Designing a minibinder for the capsid assembly scaffolding protein of phage LL-H

An asparagine stands out in this site on the capsid assembly scaffolding protein of Lactococcus phage LL-H: a polar side chain amid a long helical stripe of leucines and isoleucines. Facing it is a 78-residue minibinder with two helices. Every structure and outcome described here is a computed prediction, with no binding experiment behind it.

Target sequence: MERKFLTDLGLNPDQVNSIMAQYGKDMQEYEGLEAERDALKKTSSELSSKIEDLKANSANVEELTKQIEKLKSDNENATKQLNAQKLDFAVTSTIKDFGAKNAKAVKALLNHDDIRFDSKGNLIGLEDQLKSLKDSDSYLFAEDKPAGKPIQAFPTGNPVAGGKDVSLHQKIAQRLKG

Starting binder: SIAEQPRLLAEISATEATIQALGDASAALSAKVDAAGDPPESDLIKLVLLLMRLNASIQRFERLNARYAQVVEEDSNS

Backbone model:
């Protein structure tokens, strides 16, 4: 990734430096992620080609505005879908750690409308439902399983642009550190 | 492998930082464009490219998280 590309897009020096430092070092060191490196090279080539096309072609303001609105909508939808996938993973993991004999069966009994991440990235609305199910349908849970998990082991993160909440990677790193 | 987990976490962190930077930049340029009744074509082109790059980074973040979940599952089974 070139510094000139980012500067031409209007990124300030702090933004450019942050991006360049993270990409440059990581790209050279992560040989175990060759498929991801190849995907990044392909994406970079496609973006460079699009830049040349946009510069060479006289796109009018109306067409560019429509592309901008579509891209904003696409990015919002992708973020929502990613957040839903993260939530589903966190819910399933929590059900298993709570001692469910069949996580799929317990998951089907939950009210998912009440389950979400809070601003700190903790699952809310799940633990109370699991406690209620354990009281009313104790056969769904293993009796020998400890009654809880280590506190604050929930995965979390908000990849939405401009978000400042605790991210999924921070929760993952916390679990690995122990 | 267990060695792959720290590298994946580093890439996930780097990609999230990139998403945040591109998101801040695209939001700032979008605000400039919205405030200008007749924004220059160059600003519109830059905004398109920023949003395309942001989309690519979100897709990369999704791929890295999916790979990390796979590696964690594989390492717990071995």

That asparagine is the target's N75, and it hydrogen-bonds with binder N55. The binder's second helix lays L44, I45, V48, L51 and M52 along the stripe, while its R60 and R63 form salt bridges with target E36. Every mutation is in the binder, and each mutant is compared with the baseline, the best design so far.

Q: What does A10->K do in the first helix?

A: It is predicted to leave binding about the same. The alanine has no steady partner, whereas the lysine lies against target L9 and G10 and hydrogen-bonds to that leucine's backbone. However, the binder shifts and its L49 loses target I51 and L54, which may cancel the gain. The starting design remains the baseline.

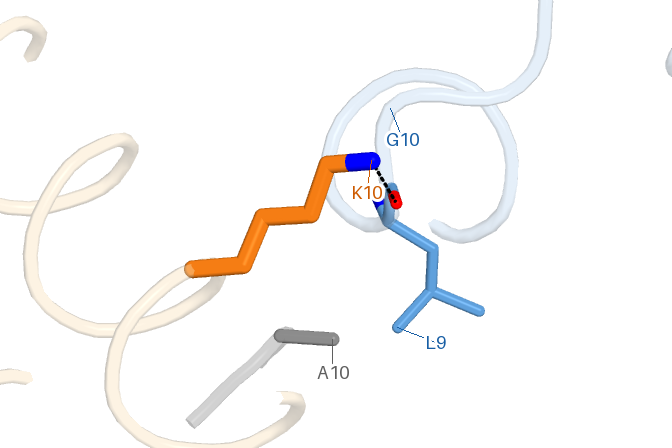
A10->K beside target L9 and G10, with the old side chain gray, the new one orange and target residues blue. In every panel, a dashed line is a polar contact in that particular model; the text counts only contacts that most of the models share.

Q: How about A14->E in the first helix with E41->P in the second?

A: Little change in affinity is expected, so neither is kept. Position 14 makes no lasting contact either way. Proline 41, like the glutamate, only grazes the region around target S58 and L64.

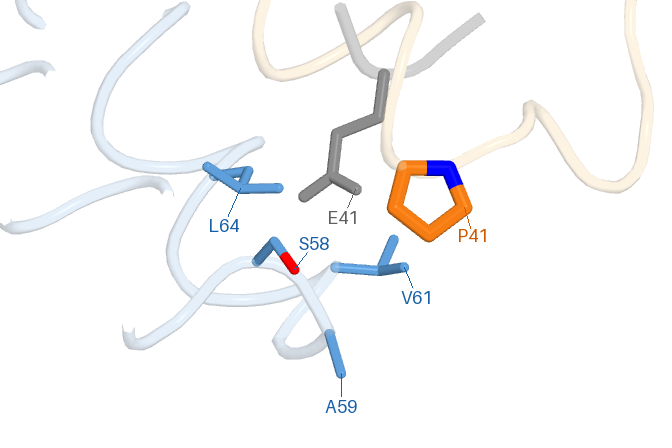
E41->P near target S58, A59, V61 and L64.

Q: What follows from M52->Q and R53->L, midway along the second helix?

A: The pair is predicted to weaken binding slightly and is dropped. Glutamine retains the methionine's contacts with target K50 and L71 but loses target L47. Leucine 53 touches that L47, as the arginine does, and adds target M1. A polar amide may suit this greasy patch less well than methionine, though the two mutations are not tested apart.

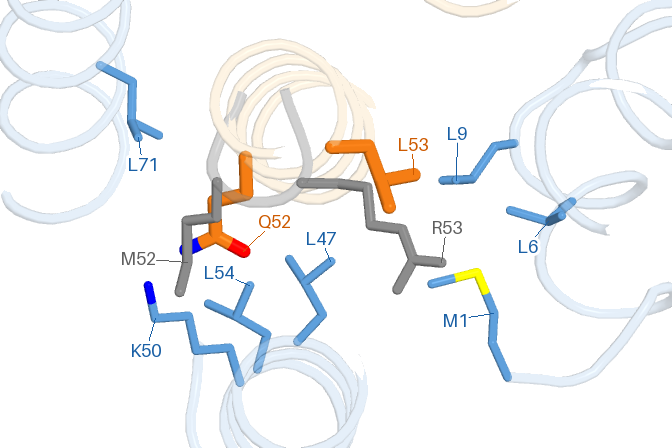
M52->Q and R53->L with target residues including M1, L47, K50 and L71.

Q: Suppose we reverse a charge early in the second helix, with E41->K?

A: This is expected to enhance affinity, and the mutant becomes the baseline. Where glutamate merely brushes the target, lysine hydrogen-bonds to the backbone of target A59, in a loop, and rests on target L64. The pose adjusts, bringing binder R63 against target A39. Lysine plausibly fits because it offers both a hydrocarbon stem and a donor for a backbone carbonyl. Neither glutamate nor proline supplies that donor.

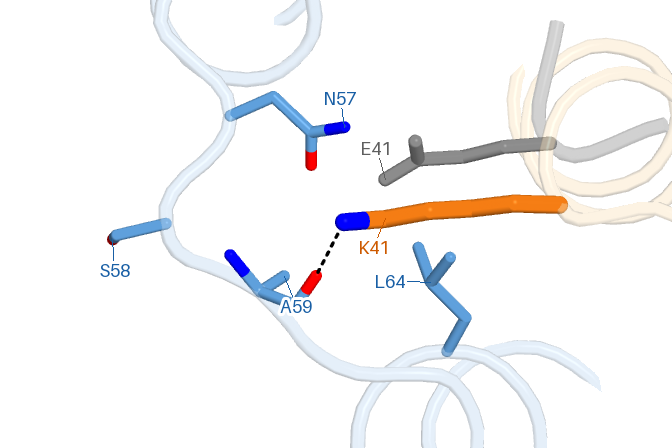
E41->K beside target N57, S58, A59 and L64.

Q: Does A27->D, in the first helix, matter?

A: Predicted binding hardly moves, and alanine stays. Unlike alanine, the aspartate engages the target, hydrogen-bonding to its S167 and H169. Meanwhile a backbone hydrogen bond between binder N55 and target N75 disappears, so one interaction may simply be traded for others.

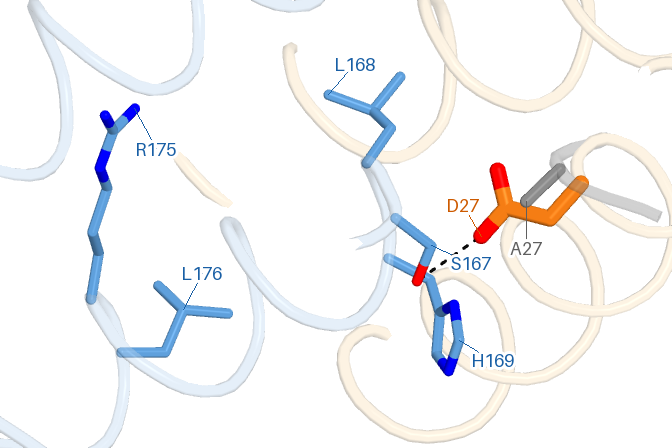
A27->D with target residues including S167 and H169.

Q: What if the smallest side chain becomes the largest, with G23->W in the first helix?

A: The complex is predicted to be about as stable as before, so the baseline holds. Tryptophan reaches target G157, N158 and P159, where glycine has no steady contact. But the binder moves, separating its I45 from target L54 and its E62 from target L82, perhaps offsetting the added surface.

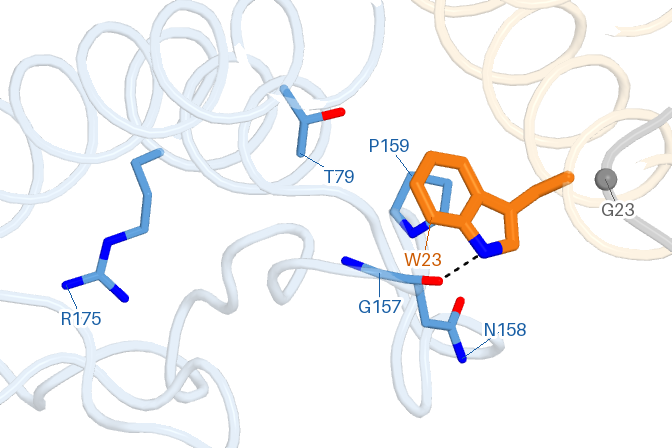
G23->W with target residues including G157, N158 and P159.

Q: How do I58->Q and E62->I fare together in the second helix?

A: They are predicted to strengthen binding, and both enter the baseline. Glutamine 58 keeps the isoleucine's contacts with target N75 and A78, reaches L82, and adds hydrogen bonds to T79 and the N75 backbone. Isoleucine 62 lies against target L82 and Q85, as the glutamate does, and picks up Q81, while the hydrogen bond to Q85 now comes from the backbone. Polar and nonpolar groups seem better matched to their neighbors, but neither mutation can claim the credit alone.

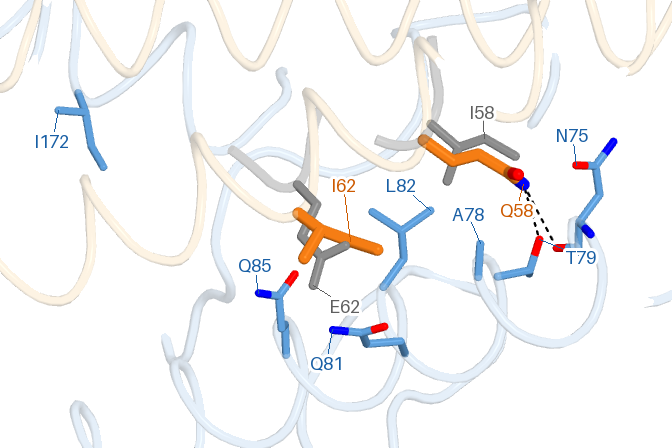
I58->Q and E62->I with target residues including N75, T79, L82 and Q85.

Q: Farther along that helix, what comes of N65->W with A69->M?

A: They are expected neither to help nor to hurt, and are set aside. The asparagine touches target Q85 and F154; tryptophan keeps Q85 and spreads over K86, F89, L168 and I172. Methionine 69 meets target F89 just as alanine does. Binder V48 loses target L71, which may counter the wider coverage.

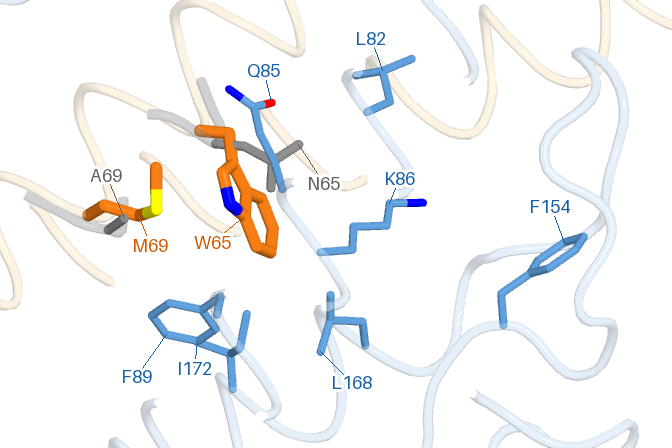
N65->W and A69->M with target residues including Q85, K86 and F89.

Q: What happens when R7->E and A17->E make the first helix more acidic?

A: Affinity is expected to stay much the same, and the baseline is unchanged. Position 7 gives up its contact with target L33, while position 17 has no steady partner before or after. Binder E4 settles against L33 in the shifted pose, possibly compensating.

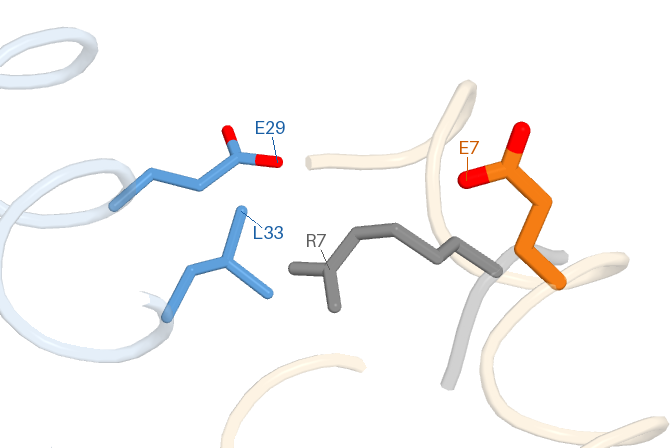
R7->E near target E29 and L33.

Q: And S30->A in the first helix, with V48->I in the second?

A: This mutant is expected to help slightly and becomes the baseline. Alanine forfeits the serine's hydrogen bond to target K72. Isoleucine keeps the valine's contacts with target I68 and L71 and extends to L64 and Q67. Fuller packing might outweigh the lost bond, although the pair leaves their separate effects unknown.

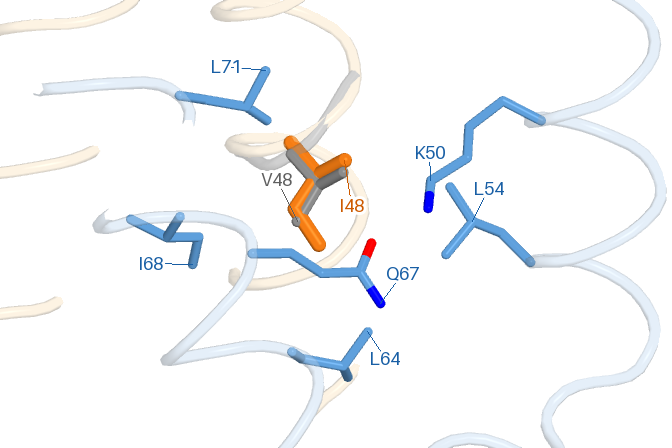
V48->I with target residues including L64, Q67, I68 and L71.

Q: How does R7->E behave alongside A31->E, also in the first helix?

A: The combination is predicted to destabilize the complex and is not kept. Position 7 again leaves target L33, and now its glutamate sits near the like-charged target E29. Position 31 makes no steady contact in either form. As the binder shifts, its Q58 and I62 both lose target L82. Repulsion and lost packing could contribute, but R7->E also appears in an earlier, neutral mutant, so its effect may depend on context.

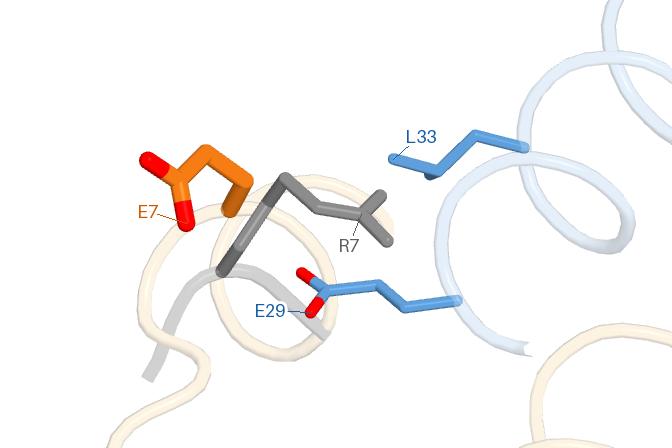
R7->E alongside target E29 and L33.

Q: What do I45->Y, L49->M and N55->A do to the second helix?

A: No appreciable change in binding is predicted, and none is carried forward. Tyrosine keeps the isoleucine's contacts with target L54 and L64 and adds K55. Methionine holds target I51 but loses target L54, and alanine gives up the hydrogen bond to target N75. Gains and losses may balance, and that bond appears dispensable in this combination.

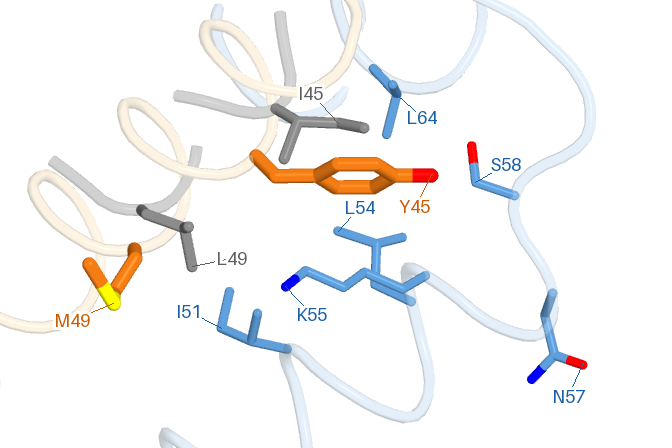
I45->Y and L49->M with target residues including I51, L54, K55 and L64.

Q: Do I62->M and E74->D, both in the second helix, make a difference?

A: Expected affinity is about level, so the baseline stands. Methionine meets the same target residues as isoleucine, namely A78, Q81, L82 and Q85, and neither acid at 74 has a steady partner. Position 62 seems to accept either hydrophobic shape.

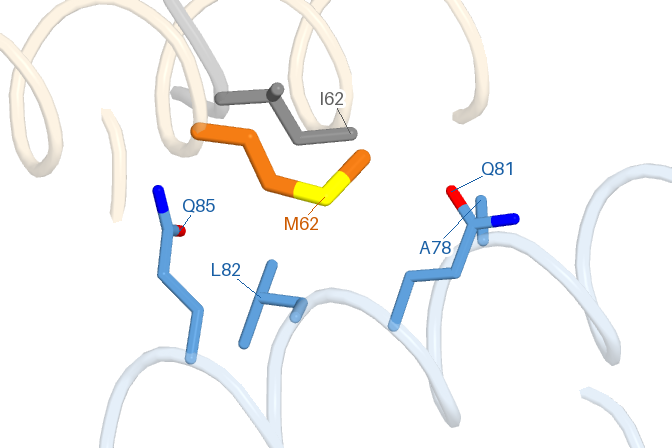
I62->M beside target A78, Q81, L82 and Q85.

Q: What if A30->S and I48->V restore earlier residues, while F61->L changes the second helix?

A: A slight strengthening of binding is predicted, and this mutant takes over as the baseline. Serine regains its hydrogen bond to target K72, and valine draws back to target I68 and L71. Leucine 61 keeps the phenylalanine's contact with target L82 but not K86. Only F61->L separates this mutant from the baseline that precedes S30->A and V48->I, which suggests that leucine is the better fit. The contacts do not show why.

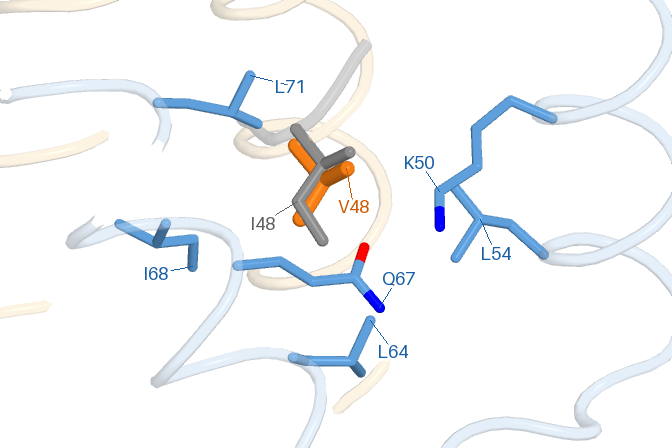
I48->V with target residues including L64, Q67, I68 and L71.

Q: What about an aspartate in each helix, A27->D and S76->D?

A: The predicted stability of the complex is essentially unchanged, and neither is adopted. This time aspartate 27, like alanine, finds no steady partner. At 76, a hydrogen bond to target K96 becomes a salt bridge, which may gain little once the cost of shedding water is paid.

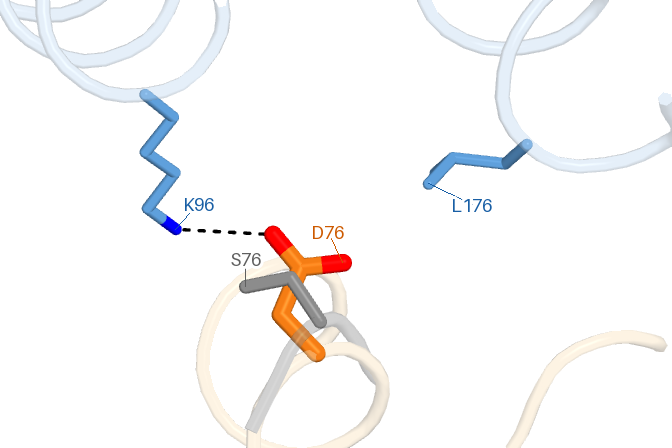
S76->D near target K96 and L176.

Q: How do E4->K in the first helix and E73->D in the second play out?

A: Binding is expected to be about the same, and the baseline is retained. Lysine 4 makes no steady contact, ending the glutamate's close approach to the like-charged target E29. The shorter acid at 73 loses the salt bridge to target K96, and binder V72 leaves target F89. Relief at one end may offset losses at the other.

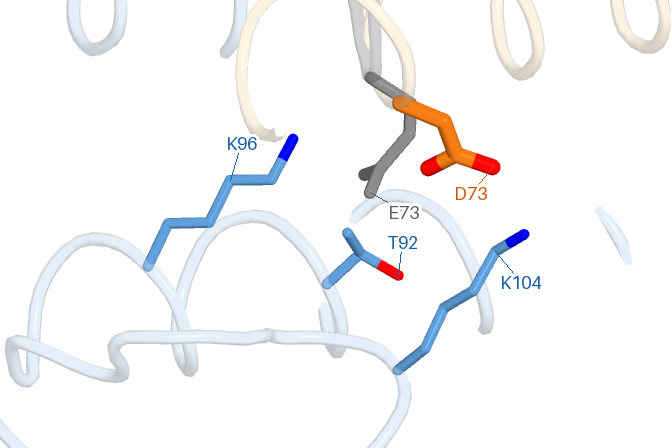
E73->D near target T92, K96 and K104.

The best design overall carries E41->K, I58->Q, F61->L and E62->I, and is predicted to bind far more strongly than the start.

Final binder: SIAEQPRLLAEISATEATIQALGDASAALSAKVDAAGDPPKSDLIKLVLLLMRLNASQQRLIRLNARYAQVVEEDSNS

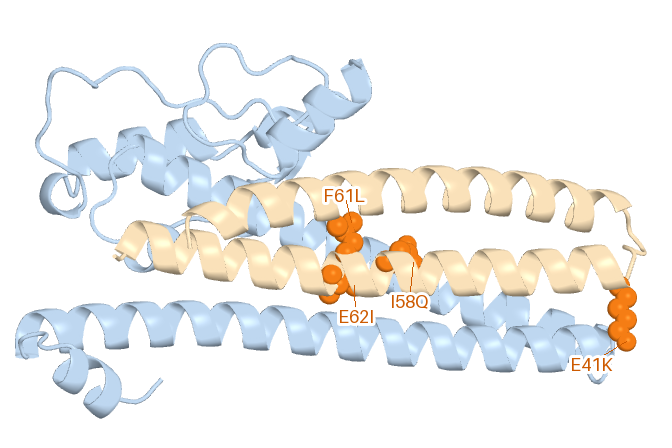
The whole final complex, with the target pale blue, the binder pale orange and side chains that differ from the start as orange spheres.

The predictions favor a binder whose second helix carries the interface. Hydrophobic side chains at binder positions 44, 45, 47, 48, 49, 51 and 52 cover the target's stripe from L47 to L71, and a lysine at 41 reaches the loop backbone at target A59. Around target N75 and T79, the favored design turns polar, with glutamine at 58, a preference seen only together with a hydrophobic residue at 62. Leucine at 61 and isoleucine or methionine at 62 then cover target L82. At the edges, binder R60 and R63 pair with target E36, binder S30 with target K72, and binder E73 and S76 with target K96.

The predictions lean against a polar residue at 52 combined with leucine at 53, and against acids at 7 and 31 together. They give little reward for extra bulk at 23 or 65, or for new first-helix contacts that come at the expense of the second helix's grip.